Engineer: A lone tryptophan lies among the nonpolar side chains and arginines of this site, on an XRE family transcriptional regulator from Bifidobacterium.

The target is: MVFTCIEMETRRRMLGLSQADLGVILGLLVPKDPSDPKPVGQQTISRWEEGVNGHEEPPYWVQSALPKVFDRISEIQEALFRRVLPFVESLESGEDGLVHVPMYRSDRAFARALPKMAGWPASLWNSASLRAVDSLDDGREYQFDLVR

The starting minibinder is: SSELAFLLFQLFLELGFFLAFGPDPDSEEYKEKARKMLEKKAEEARKRGVPDDKVEEEKSRYEEEIR

Computed backbone of the complex, before any changes:
Amino acid sequence: MVFTCIEMETRRRMLGLSQADLGVILGLLVPKDPSDPKPVGQQTISRWEEGVNGHEEPPYWVQSALPKVFDRISEIQEALFRRVLPFVESLESGEDGLVHVPMYRSDRAFARALPKMAGWPASLWNSASLRAVDSLDDGREYQFDLVR
Amino acid sequence: SSELAFLLFQLFLELGFFLAFGPDPDSEEYKEKARKMLEKKAEEARKRGVPDDKVEEEKSRYEEEIR
Repeated sequence: MVFTCIEMETRRRMLGLSQADLGVILGLLVPKDPSDPKPVGQQTISRWEEGVNGHEEPPYWVQSALPKVFDRISEIQEALFRRVLPFVESLESGEDGLVHVPMYRSDRAFARALPKMAGWPASLWNSASLRAVDSLDDGREYQFDLVR
Repeated sequence: SSELAFLLFQLFLELGFFLAFGPDPDSEEYKEKARKMLEKKAEEARKRGVPDDKVEEEKSRYEEEIR
């Protein structure tokens, strides 16, 4: 089965990822040089999804890698959720009666707060945190704080 | 506190991903490796001053997942 540019875009969007996020994750999961991993640029992802000058297919190596990459991203999102949920449960209410859950404006802010996840997109944390709060029915009031 | 929660999250994150992405999660070799990582991360948490009851609570979640 050929992995088309519209399927690439649709699957990325269903996972809640920006083009830049996918480029970062590709560099982490399938680096061209494993000893020197580098993100794929947002503009490159954009060109693959648009189809280059009438082409509707990404390059062959993209077609080969992306189905497995998308499956792995889904597994990473689930694995991260399994860690973030108990973290959110363990947070205490502040003096204002609210449980304060951080979200991050940028990958840089995320990396400063959680160095063990440096290099990963902040959107993974933000999505897992929202999912965790939405899944809880513990009677507590929550507020998401934007960390710059 | 929130700082304690973040410290525990980061210390055990590597183990969490090992459990999610290990080559054979049902093999006893894989599970024993996970148990060794768990004990190593728990000892590191204690050395950093995490109260033993919080360390044991975190360990319990991972022990259940390893089973």

How do they meet?

Analyst: The structures, and every verdict on whether binding rises, falls or holds, are computed rather than measured. On the binder's first helix, F6 and F9 lie against target W125 and L114, L13 meets target M117, and F17 and F21 rest around target A79. From the third helix, E65 forms a salt bridge with target R83. This design is our initial baseline.

Engineer: If we make G16E, F21K and E65W in the binder, do we lose affinity?

Analyst: Yes, predicted affinity falls. In the baseline, the G16 backbone hydrogen-bonds to target R83, E65 pairs with that arginine, and F21 covers target E75, I76 and A79. The variant cannot be placed reliably, so its contacts are unknown and no one substitution takes the blame.

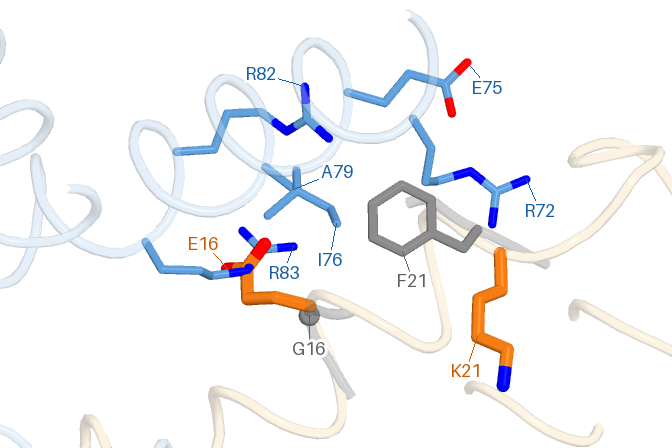
F21K and G16E laid onto the earlier pose near target I76, A79 and R83, with old side chains gray, new ones orange and target residues blue. Here and below, any dashes link polar atoms that lie close in one sampled model; some don't hold up in repeat predictions, and the text doesn't count them.

Engineer: Does Q10R reduce binding to the target?

Analyst: No, it increases predicted binding. This first-helix glutamine touches target L114 and K116, while arginine keeps only L114. Nearby, binder F6 trades target P102 for A113 and L13 gains target R83 and L114, though G16 loses its hydrogen bond. The benefit may come from the helix settling differently. Q10R joins the baseline.

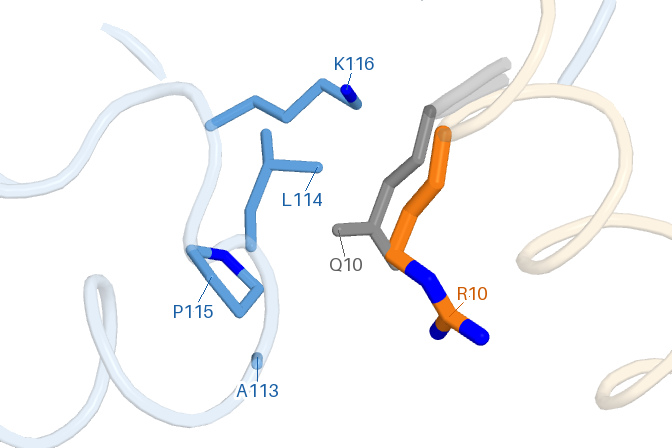
Q10R beside target A113, L114 and K116.

Engineer: Does F21W render the binder less effective?

Analyst: Yes, far less effective in the prediction. Phenylalanine fits against the target helix at E75, I76 and A79, whereas tryptophan leaves no dependable binding geometry. Both are aromatic, so the larger ring system is probably a poor fit here.

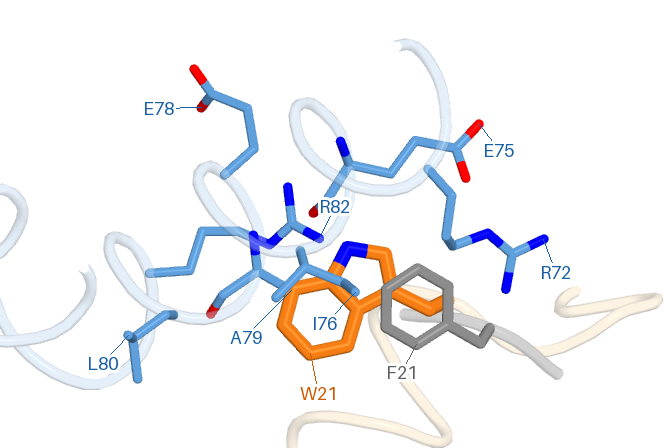
F21W laid onto the earlier pose, near target E75, I76 and A79.

Engineer: How should a variant with S1Y, R10Y and E65A rank against the baseline?

Analyst: Far below it in predicted binding. Beforehand, the terminal S1 grazes target E92, R10 leans on target L114, and E65 pairs with target R83. Alanine cannot make that salt bridge, which may matter, but the variant's placement is too uncertain to tell.

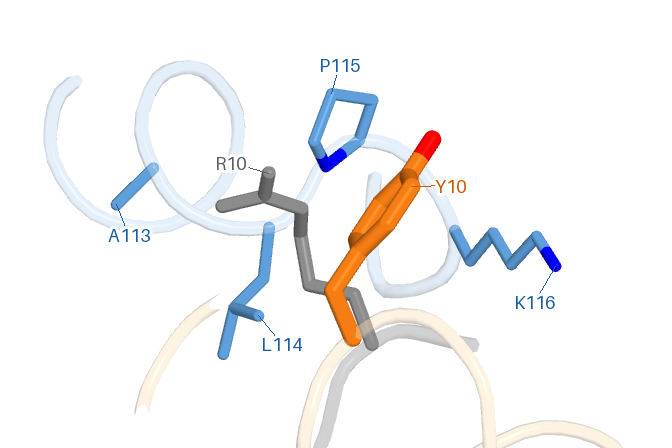
R10Y beside target L114, P115 and K116.

Engineer: Would you expect F18I, A20E and D52E to destabilise the complex?

Analyst: Yes, it is predicted to be less stable. A20 only brushes the target, while glutamate rests on target A79 and forms salt bridges with R82 and R83. Binder G16 regains its hydrogen bond to R83, and Y62 loses its own. Positions 18 and 52 make no lasting target contact before or after. These contacts don't explain the decline.

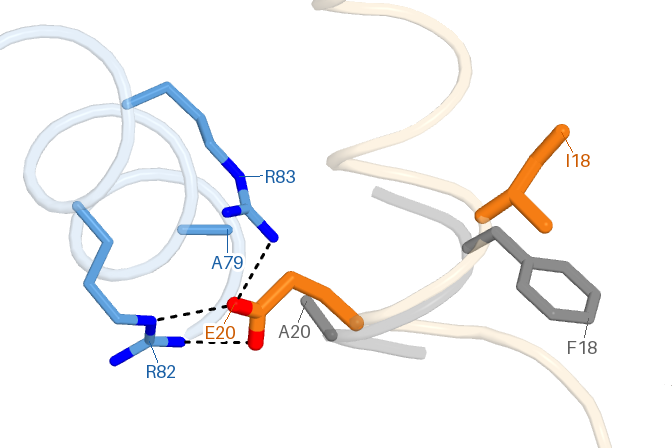
A20E and F18I with target A79, R82 and R83.

Engineer: Does S2N make the binder bind better?

Analyst: Yes, predicted binding goes up sharply. At the start of the first helix, serine scarcely reaches target L91. Asparagine sits against it and hydrogen-bonds to the backbone of target E92, so its longer amide side chain plausibly fastens the helix end to this loop. The baseline now carries S2N and Q10R.

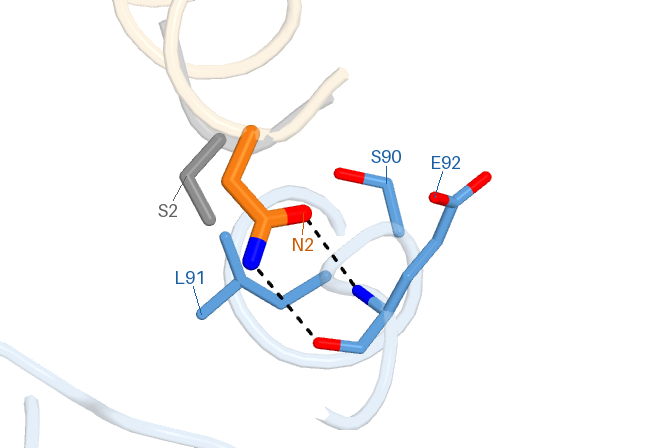
S2N beside target S90, L91 and E92.

Engineer: If we make N2R, F9L and F17Y, do we lose affinity?

Analyst: Yes, computed affinity falls steeply. The substitutions replace the asparagine at the loop, the F9 ring among target R83, V84, F87, L114 and W125, and the F17 ring against target A79, L80 and M117. No trustworthy arrangement emerges. Leucine may underfill its space, and tyrosine's hydroxyl may suit nonpolar neighbours poorly.

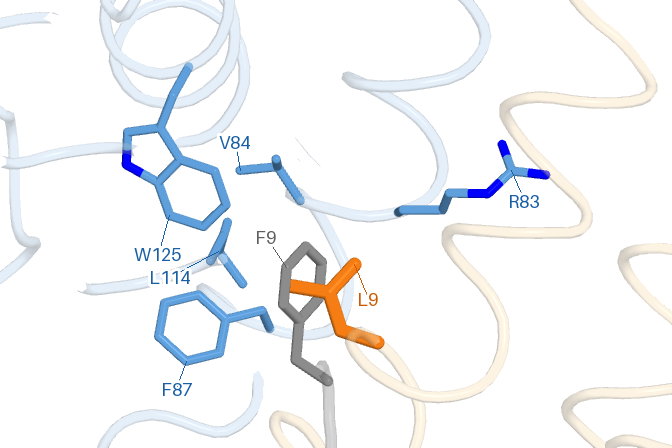
F9L among target V84, F87, L114 and W125.

Engineer: Do R10M, G16D and E65Y reduce binding?

Analyst: Yes, they greatly reduce modelled binding. In this baseline, R10 touches target L114, G16 skims target R83, and E65 pairs with both target R82 and R83. The new contacts are unresolved, but tyrosine removes a complementary charge, and aspartate may crowd a spot where glycine needs little room.

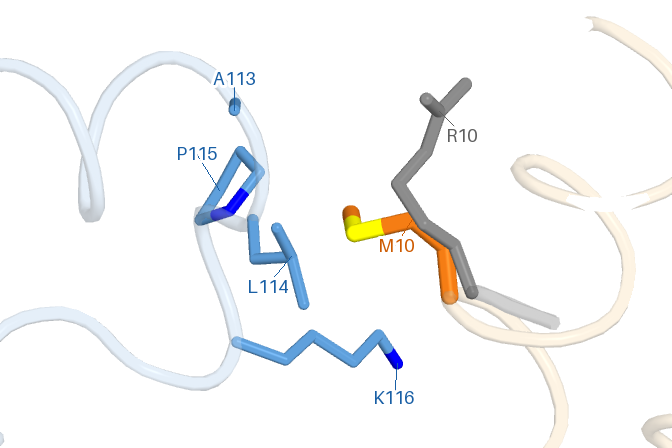
R10M near target A113, L114 and K116.

Engineer: Do F6W, Y62H and E65N render the binder less effective?

Analyst: Yes, it is predicted to be much less effective. Tryptophan keeps F6's contacts with target F87 and W125 but swaps A113 for P102. Histidine stays against target R83 without tyrosine's hydrogen bond, and asparagine gives up E65's salt bridges, merely grazing target R82. Binder R10 gains a hydrogen bond to the A113 backbone. A looser hold on the arginines is a plausible cause, though F6W may contribute.

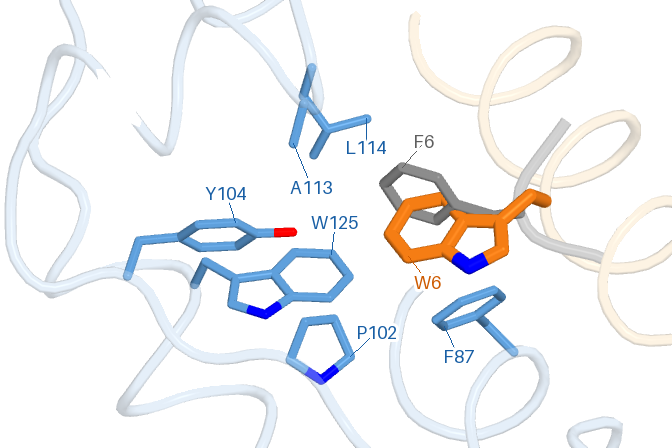
F6W among target F87, P102, A113 and W125.

Engineer: Where does a variant with F9Y, F21I and E65L rank?

Analyst: Far below the baseline in computed binding, with no clear docking position. F9Y adds a hydroxyl to the ring facing target V84, F87 and W125. F21I removes the ring lying along target R72, E75, I76 and A79, and E65L removes the charge facing target R82 and R83. Any of these could be costly.

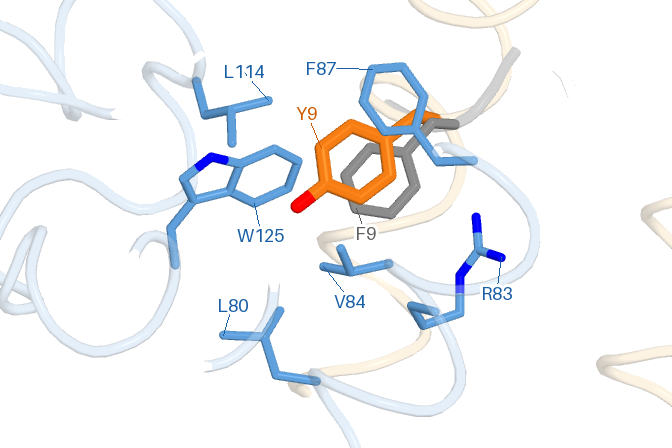
F9Y among target R83, V84, F87 and W125.

Engineer: Would you expect N2S, L13S and E14S to destabilise the complex?

Analyst: Yes, severe destabilisation is expected. Along the first helix, N2 holds the target loop, L13 nestles against target R83, L114 and M117, and E14 forms a salt bridge with target K116. Small, uncharged serines probably cannot fill those roles, although there is no reliable model of their contacts.

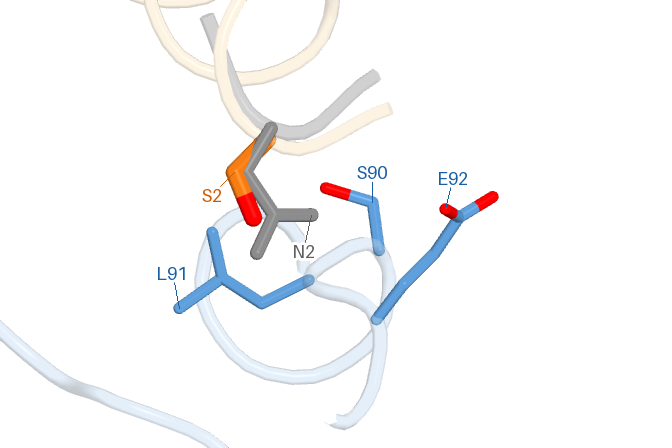
N2S near target S90, L91 and E92.

Engineer: Does A20E alone make the binder bind better?

Analyst: No, predicted binding stays about the same. Alanine hardly meets target A79, while glutamate lies against A79 and R83 and pairs with R82 and R83. Binder Y62, however, stops resting on R83. That loss, or the cost of stripping water from charged groups, may cancel the gain. The baseline keeps alanine.

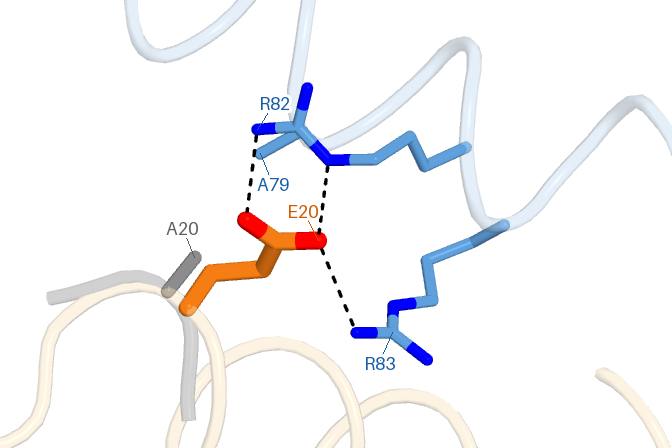
A20E beside target A79, R82 and R83.

Engineer: If we make F6V, R10K and L13I, do we lose affinity?

Analyst: Yes, predicted affinity drops a long way. Valine keeps target F87 but loses A113 and W125, and isoleucine keeps target R83 but loses L114 and M117. Binder F17 and F21 also slip off target A79. Lysine retains L114 and adds a hydrogen bond to the A113 backbone. The beta-branched replacements seem to cover this nonpolar surface poorly.

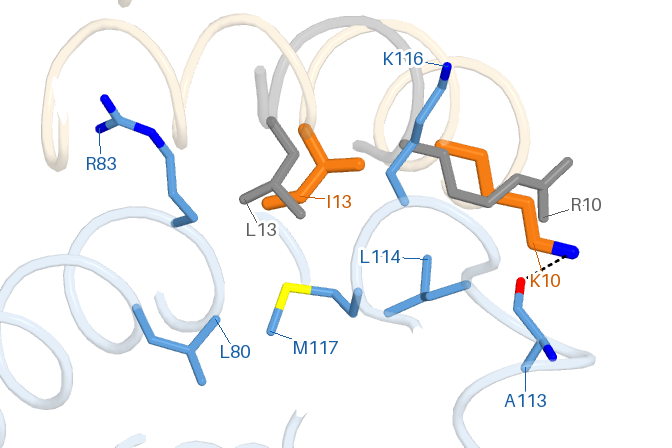
L13I and R10K with target R83, A113, L114 and M117.

Engineer: Do N2D, F9L and E14K reduce binding?

Analyst: Yes, heavily, according to the prediction, and the bound geometry becomes uncertain. Aspartate lacks the hydrogen-bond donor that N2 can offer the target E92 backbone. Leucine removes the ring beside target F87 and W125, and lysine turns E14's attraction to target K116 into possible repulsion. Both variants containing F9L fare badly, but neither isolates it.

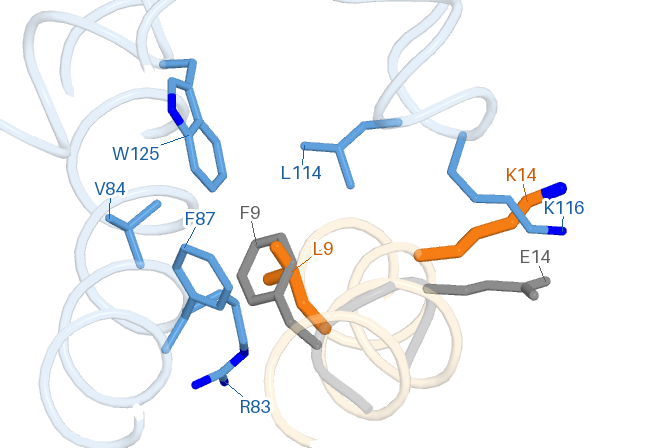
F9L and E14K with target F87, K116 and W125.

Engineer: Do L4D, R10Q and S60K render the binder less effective?

Analyst: No, it is predicted to be more effective, and all three enter the baseline. Position 10 touches target L114 with either side chain. Position 4 in the first helix and position 60 in the third have no persistent target contact either way. Binder N2 gains packing against target E92, but the contacts explain little. Since Q10R helps on its own earlier, we cannot credit its reversal here.

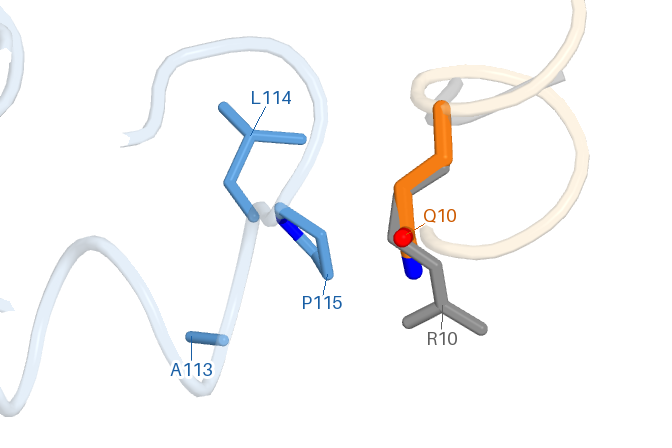
R10Q beside target A113, L114 and P115.

Engineer: How should N2S, F17E and E57S together rank against that baseline?

Analyst: Far below it in modelled binding. Serine loses N2's hold on target E92 and only skims L91. Glutamate abandons F17's contacts with target A79 and L80, a nonpolar patch unlikely to welcome a charge. Position 57, in the third helix, stays off the interface. Binder F6 and F9 gain contacts while L13 loses some, but the losses at positions 2 and 17 are the likelier causes.

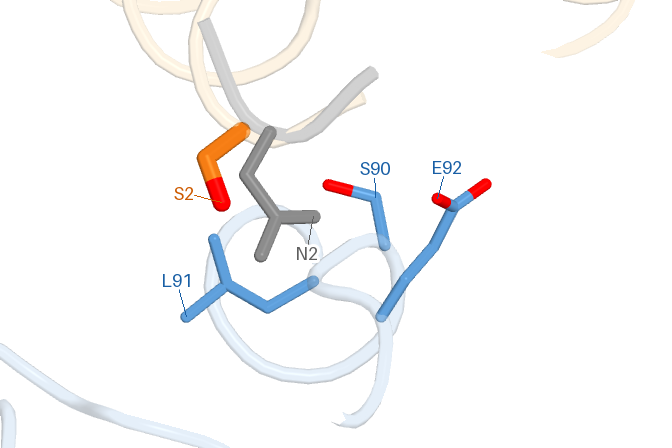
N2S with target S90, L91 and E92.

Engineer: Would you expect F6I to destabilise the complex?

Analyst: Yes, computed stability falls. Phenylalanine spans target F87, A113 and W125, while isoleucine reaches only F87. Binder N2, L13 and F17 also lose some packing, although Q10 gains a hydrogen bond to the A113 backbone. This lone substitution suggests that the ring's reach matters, consistent with the contacts valine loses there.

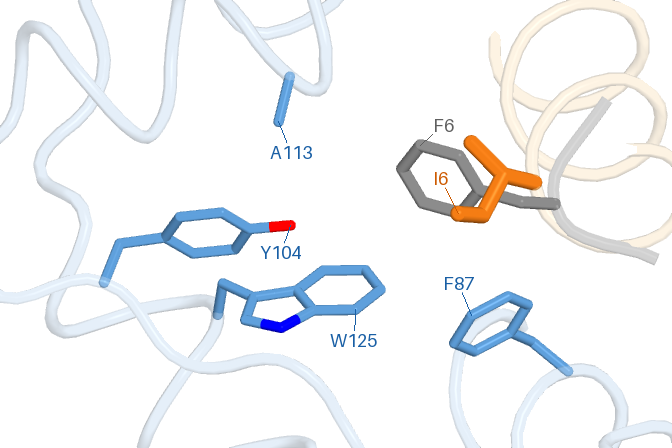
F6I among target F87, A113 and W125.

Engineer: Do N2M, F9V and F21Y make the binder bind better?

Analyst: No, it is predicted to bind far worse, and it finds no convincing position. Methionine lacks N2's amide for bonding to target E92, valine is much smaller than the F9 ring beside target W125, and tyrosine adds a hydroxyl where F21 meets target I76 and A79. Their effects cannot be separated.

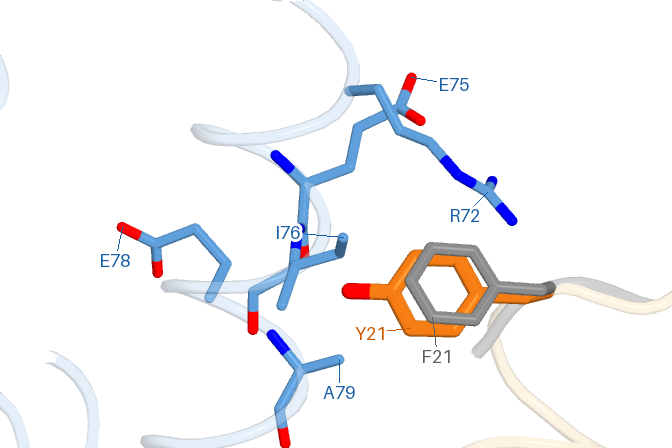
F21Y laid onto the earlier pose, near target R72, E75, I76 and A79.

Engineer: Which design comes out best overall?

Analyst: The one carrying S2N, L4D and S60K, with position 10 back at glutamine. Its predicted binding is far better than the start's, and its interface is modelled with confidence.

Its sequence is: SNEDAFLLFQLFLELGFFLAFGPDPDSEEYKEKARKMLEKKAEEARKRGVPDDKVEEEKKRYEEEIR

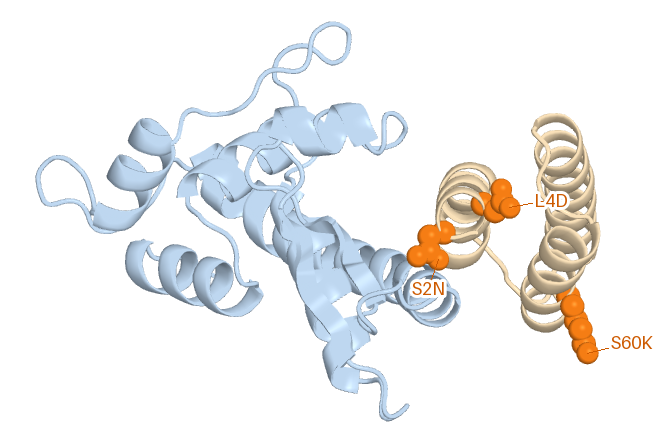
The whole final complex, with the target pale blue, the binder pale orange and side chains that differ from the start as orange spheres.

Engineer: What does this target want from a binder?

Analyst: The predictions favor a helix with a nonpolar face: phenylalanines at 6 and 9 against target F87 and W125, leucine at 13 against target L114 and M117, and phenylalanines at 17 and 21 around target A79. They also favor asparagine at 2 for the target E92 backbone, tyrosine at 62 for target R83, and glutamate at 65 for target R82 and R83. Single substitutions support the choices at 2, 6 and 21, while the others rest on contacts and combined changes.

They argue against tryptophan at 21, smaller or beta-branched side chains on the nonpolar face, charges at 17 or 21, and removing the charge at 65. Extra salt bridges from position 20 bring no predicted gain.